Client: The target is an odorant binding protein from sand flies (Phlebotominae), or possibly one domain of it. Its sequence is: MVRSICQPKFKISDEEALNYRKGIFGQTKDSKCYVNCIFENMQSMKRGKFQVDSSKKQADLLLPDDIKGPTIDAMEACRGCTDGIKDHCDAAFVLLECLLKNNKNFFFP

The starting design is a 73-residue minibinder: QLLFSGAEAYSEEEQKELDHQAKYYYEYAERKIIEKIAELEASGEESEEKKETLAILYNKKAMLQEFIEDLDQ

Predicted complex (target, then binder):
Amino acid sequence: MVRSICQPKFKISDEEALNYRKGIFGQTKDSKCYVNCIFENMQSMKRGKFQVDSSKKQADLLLPDDIKGPTIDAMEACRGCTDGIKDHCDAAFVLLECLLKNNKNFFFP
Amino acid sequence: QLLFSGAEAYSEEEQKELDHQAKYYYEYAERKIIEKIAELEASGEESEEKKETLAILYNKKAMLQEFIEDLDQ
Repeated sequence: MVRSICQPKFKISDEEALNYRKGIFGQTKDSKCYVNCIFENMQSMKRGKFQVDSSKKQADLLLPDDIKGPTIDAMEACRGCTDGIKDHCDAAFVLLECLLKNNKNFFFP
Repeated sequence: QLLFSGAEAYSEEEQKELDHQAKYYYEYAERKIIEKIAELEASGEESEEKKETLAILYNKKAMLQEFIEDLDQ
């Protein structure tokens, strides 16, 4: 379970994890590192870098046609959003913010 | 409570609809992964690339199953 791997690592309570699914995110270091942990396990992030081309390929394979295009477009719009960010947790949170802004169908697991 | 622009507090009804939509998309993705695994295993090919691809697909399948279970809570 990806959540069960990441929650205890960063001491995220069940209530906080449920809030993330509802789009309510804390801005503490632990909160941002939890987001990075989720994105790494989804293979969207690797060492602070958004895996944009791989993520677009996954979306093309896995998503129904009604949301596929907008999702891929948002990933492209966010391609460089983590550039220059050294802290992996900060980079992941910037990616989260970018995807929330650009993809109306985005849902954080 | 709202710490990020672009995300709004949702009513209980809105949250249930979002959860229902997410579950539909996760189940769709799971079905597509199952189809791709079946294709690769039926090919008869034995290569390191196939083994690596299958490992990735099984990991994603397990991850999607966990997300679906969490939404059923």

What is the site like?

Consultant: It spans target helices and loops, mixing nonpolar residues such as V2, M42, L62, P64 and F107 with polar ones such as R3, Q43 and E97. The binder meets it with an N-terminal loop and two helices. All structures and outcomes here are computed predictions, not experimental measurements.

Client: The first trial changes the binder's L to P at position 3 and Y to W at position 26. What happens?

Consultant: Computed binding stays about level. In the loop, L3 rests against target F25, while proline only grazes F25 and Q27. On helix 1, the larger ring at 26 keeps target F107 and adds P109. These effects may offset each other, and the starting design stays.

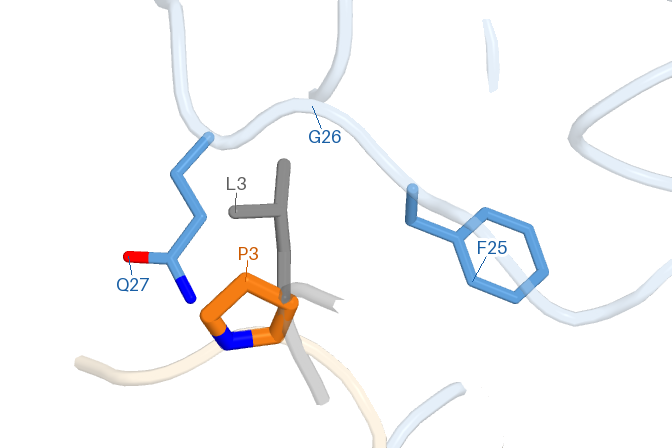
L to P at position 3 near target F25, G26 and Q27, with the old side chain gray, the new one orange and target residues blue. These views use one predicted model apiece and draw its polar contacts as dashes; the description keeps to bonds found in a majority of the models.

Client: What about I to A at position 33 and T to E at position 53?

Consultant: That is a predicted gain. Shortening residue 33 on helix 1 nearly removes its contact with target L62, which binder K60 now packs against. Position 53 has no stable target contact either way. The contacts don't clearly explain the gain, but both substitutions carry forward.

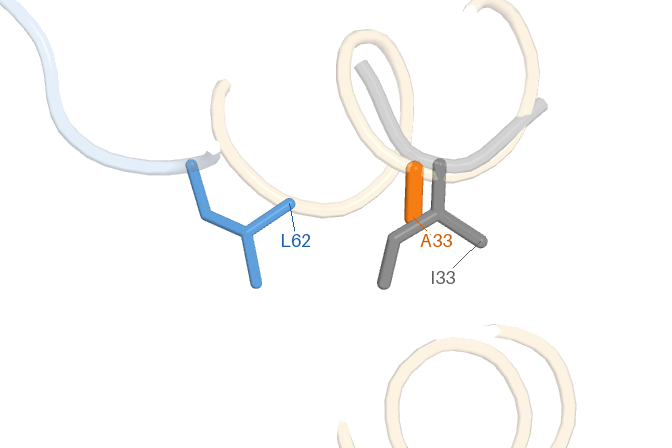
I to A at position 33, beside target L62.

Client: And F to Y at position 4, Y to R at position 25, K to I at position 36 and I to K at position 56?

Consultant: By the score, it roughly ties the best design so far. Residue 4 trades target I24 for Q27, E97 and a backbone hydrogen bond with F25. Residue 25 keeps target I67 but gives up P64 and D66, bonding to the N105 backbone instead. Contacts at 36 and 56 are unchanged. Nothing is kept.

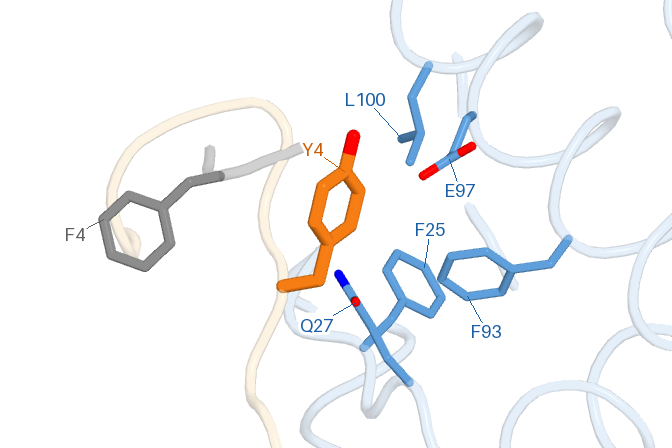
F to Y at position 4 near target F25, Q27 and E97, with the old binder overlaid on the new pose.

Client: How about Y to F at position 25, Y to V at position 28, K to F at position 32 and E to Y at position 66?

Consultant: It underperforms badly in silico, with no reliable pose. Previously, Y25 hydrogen-bonds to target D66, Y28 and K32 cover target L62, and E66 bonds to the backbone of target M1 to R3. Losing those polar groups and the ring at 28 may remove important anchors, though no single substitution can be blamed.

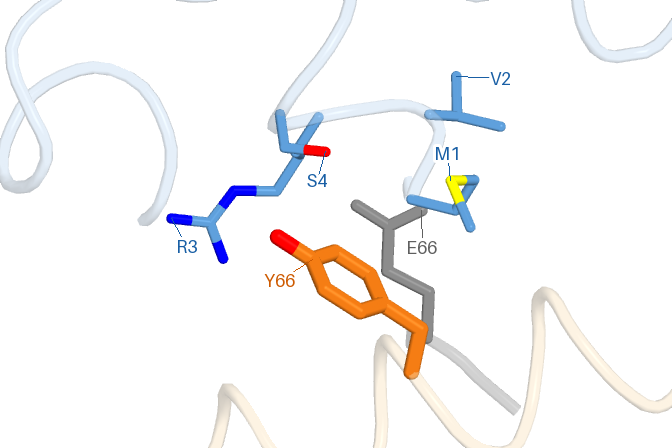
E to Y at position 66, with target M1, V2, R3 and S4.

Client: What comes of L to K at position 2, A to I at position 7, A to F at position 29 and D to T at position 70?

Consultant: A large predicted loss, again without a trustworthy pose. The small A29 sits against target L62, where phenylalanine might not fit, and threonine cannot replace the salt bridge from D70 to target R3. The loop substitutions, near target E97 and I24, could also contribute.

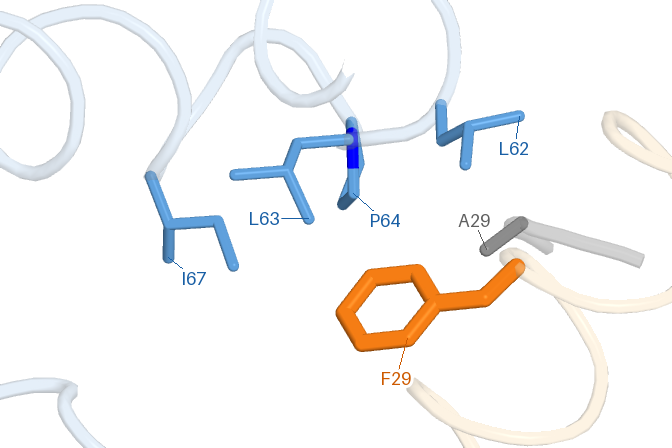
A to F at position 29, with target L62, L63, P64 and I67.

Client: Next is G to N at position 6, N to Q at position 59, K to L at position 60 and M to A at position 63.

Consultant: Computed binding goes up. On helix 2, the longer Q59 reaches the backbone of target N41 with a hydrogen bond. L60 replaces lysine's bond to the target M42 backbone with packing on M42, plausibly suiting that nonpolar residue. A63 makes less contact than methionine, and N6 only brushes target K22 and G23. All four carry forward, their separate effects unknown.

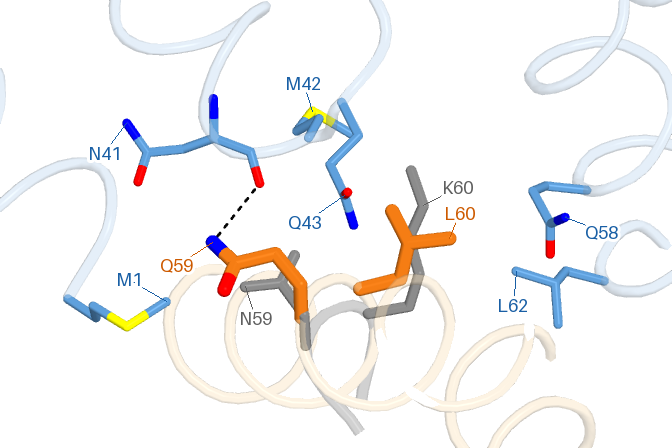
K to L at position 60 and N to Q at position 59, with target N41, M42, Q43 and Q58.

Client: What about Y to D at position 28 and D to W at position 70?

Consultant: That design is far inferior by the score. Y28 lies across target L62, L63 and P64, a nonpolar stretch that the short, charged aspartate hardly reaches. W70 spreads over target R3, A17, L18 and R21 but forfeits the salt bridge. Either loss could outweigh the added packing.

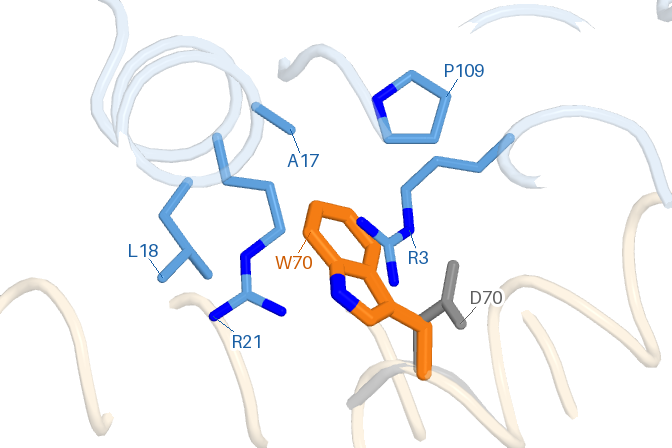
D to W at position 70, with target R3, A17, L18 and R21.

Client: And Y to I at position 28, A to W at position 62, F to W at position 67 and D to Y at position 70?

Consultant: It is expected to be a much weaker binder. I28 retains only target P64, and Y70 offers target R3 a hydrogen bond in place of a salt bridge. W67 keeps the same partners, while W62 finds no steady one. Suspicion again falls on positions 28 and 70, without separating them.

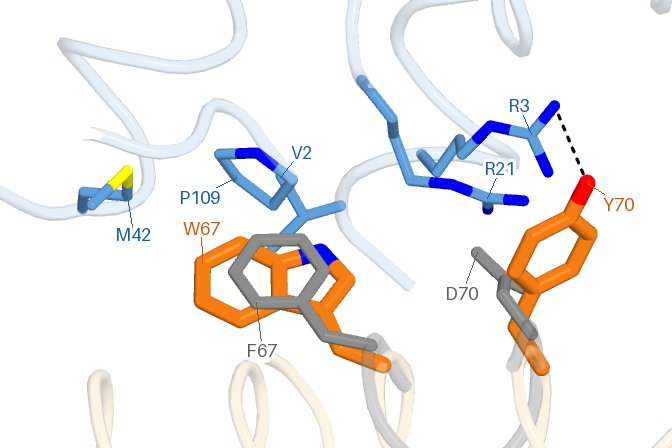
F to W at position 67 and D to Y at position 70, with target V2, R3, R21, M42 and P109.

Client: How do L to W at position 2, Y to S at position 26 and K to W at position 32 fare?

Consultant: Computed binding drops steeply, and the binder cannot be placed with confidence. Serine removes the ring that meets target P109, and tryptophan at 32 may crowd target L62, but without a pose these are guesses. L2 has no stable contact to lose.

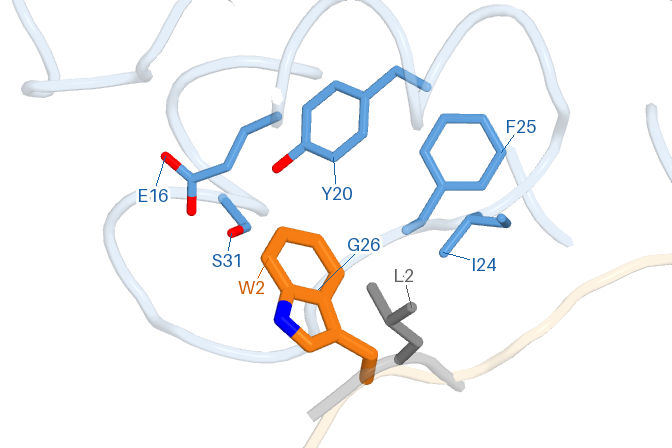
L to W at position 2, with target Y20, I24 and F25.

Client: Then L to Y at position 3, I to S at position 56 and L to Y at position 64?

Consultant: This outperforms the best design so far in silico. Neither leucine holds a steady target contact, whereas Y3 packs against and hydrogen-bonds to target E97, and Y64 lies on target M42 and L62. The small, polar S56 adds hydrogen bonding to target Q43. The tyrosines' longer reach plausibly helps, and all three carry forward together.

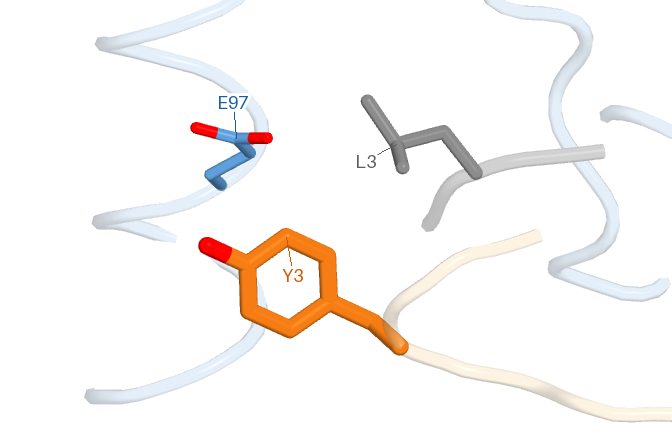
L to Y at position 3 beside target E97, with the old binder overlaid on the new pose.

Client: What of Q to F at position 1, L to K at position 18 and F to S at position 67?

Consultant: The predicted loss is large. F67 sits among target V2, M42 and P109, while serine barely reaches P109, and the pose shifts. Positions 1 and 18 make little contact before or after, so the missing ring is the likeliest cause. A new salt bridge from D70 to target R21 doesn't rescue it.

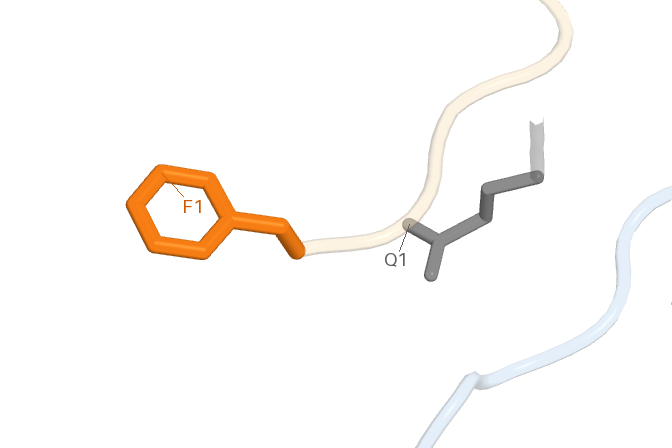
Q to F at position 1, with the old binder overlaid on the new pose and no target residue near enough to draw.

Client: And Y to N at position 3 with F to W at position 67?

Consultant: Computed binding goes down. Residue 3 leaves target E97 for I24. W67 keeps phenylalanine's partners, but binder L60 loses target Q43 and binder A63 loses target M42. The lost E97 bond, the bulkier ring or both may be responsible.

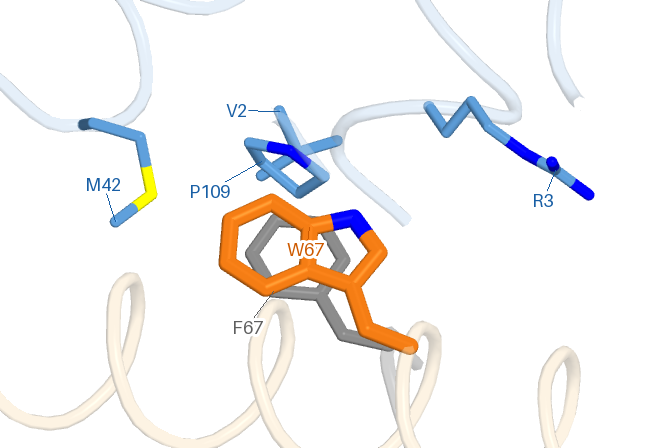
F to W at position 67, with target V2, R3, M42 and P109.

Client: Suppose Y to N at position 3 comes with A to M at position 22, Q to N at position 59 and A to V at position 63?

Consultant: That is also inferior by the score. N3 again loses target E97, and neither V63 nor Y64 now packs on target M42. N59 keeps the bond to target N41, and M22 adds target R21. The repeated result suggests that Y3 matters, although it is never changed alone.

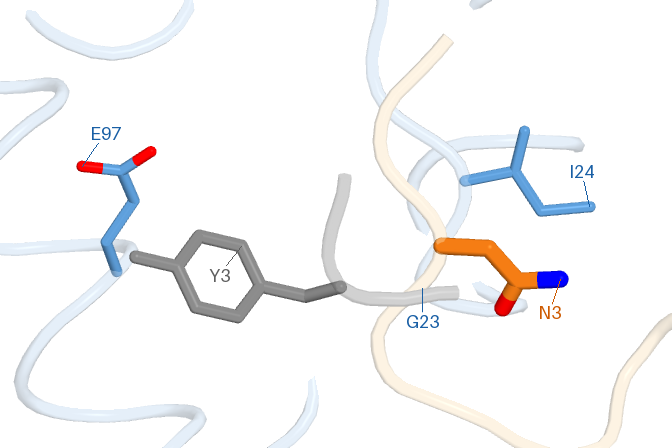
Y to N at position 3, with target G23, I24 and E97.

Client: What about L to H at position 2, K to R at position 32 and A to G at position 62?

Consultant: Predicted binding is essentially unchanged. H2 gains a backbone hydrogen bond with target Q27, R32 keeps target L62 while bonding to the L61 backbone, and residue 62 still just grazes target M1. Extra hydrogen bonds need not pay, perhaps because they replace bonds to water. These substitutions are not kept.

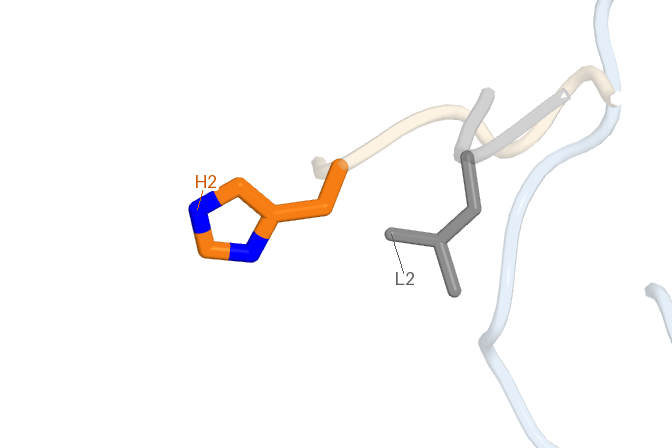
L to H at position 2, with the old binder overlaid on the new pose and no target residue within drawing range.

Client: How about F to W at position 4, A to K at position 63 and E to M at position 66?

Consultant: It underperforms by a wide margin in silico. The E66 carboxylate hydrogen-bonds along the backbone of target M1 to S4, whereas methionine merely rests on M1, probably a major cost. K63 also trades target M42 for N41, binder Q59 loses its bond to that N41, and residue 4 moves from target L100 to F25.

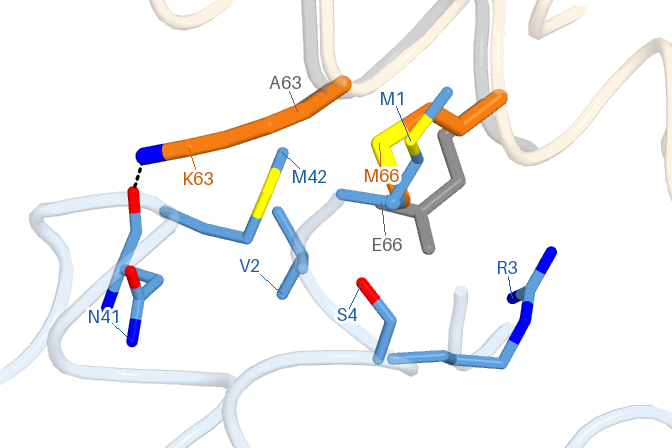
E to M at position 66 and A to K at position 63, with target M1 to S4, N41 and M42.

Client: And Y to L at position 3, Y to R at position 25, L to N at position 60 and F to V at position 67?

Consultant: A much weaker binder is expected. L3 loses target E97, and R25 loses target P64, D66 and F107. N60 hydrogen-bonds to target Q43 and Q58 but leaves M42, while V67 keeps only target P109. Arginine at 25 appears earlier in a neutral trial, so the other substitutions seem likelier causes.

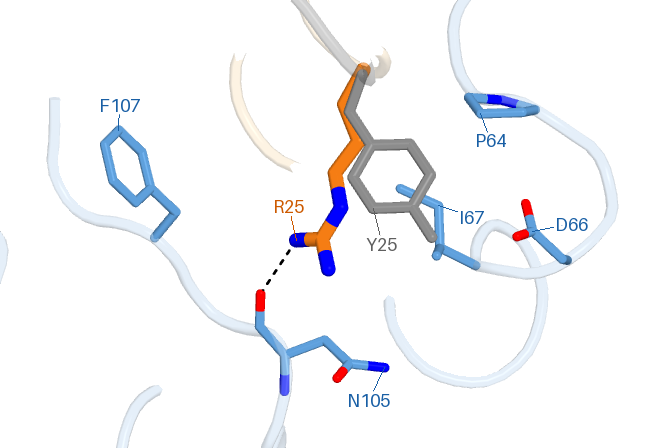
Y to R at position 25, with target P64, D66, I67, N105 and F107.

Client: Which design is best overall?

Consultant: The one from the tenth trial, which is far superior to the start by the score and has a confidently predicted interface. Its new residues are Y3, N6, A33, E53, S56, Q59, L60, A63 and Y64, giving: QLYFSNAEAYSEEEQKELDHQAKYYYEYAERKAIEKIAELEASGEESEEKKEELASLYQLKAAYQEFIEDLDQ

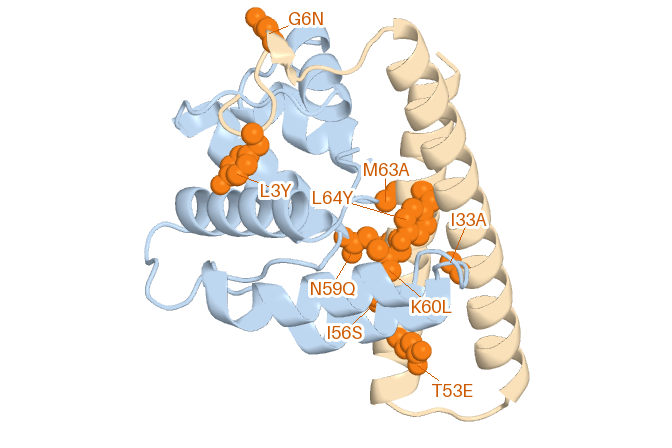
The whole final complex, with the target pale blue, the binder pale orange and side chains that differ from the start as orange spheres.

Client: So what does this target want from a binder?

Consultant: Every trial combines substitutions, so individual roles are inferred. On helix 2, the predictions favor nonpolar cover around target M42, from L60, a small A63 and the rings of Y64 and F67. Polar partners flank that patch: acidic E66 for the target's N-terminal backbone, acidic D70 for target R3, and S56 and Q59 for target Q43 and N41. On helix 1 they favor aromatic Y25 and Y28 and a small A29 along target L62 to I67, and in the loop, Y3 reaching target E97.

They disfavor designs that remove the acids at binder positions 66 or 70, shrink the rings at 28 or 67, or enlarge 29 or 63. Added bulk or hydrogen bonds elsewhere are not predicted to make up for losing those anchors.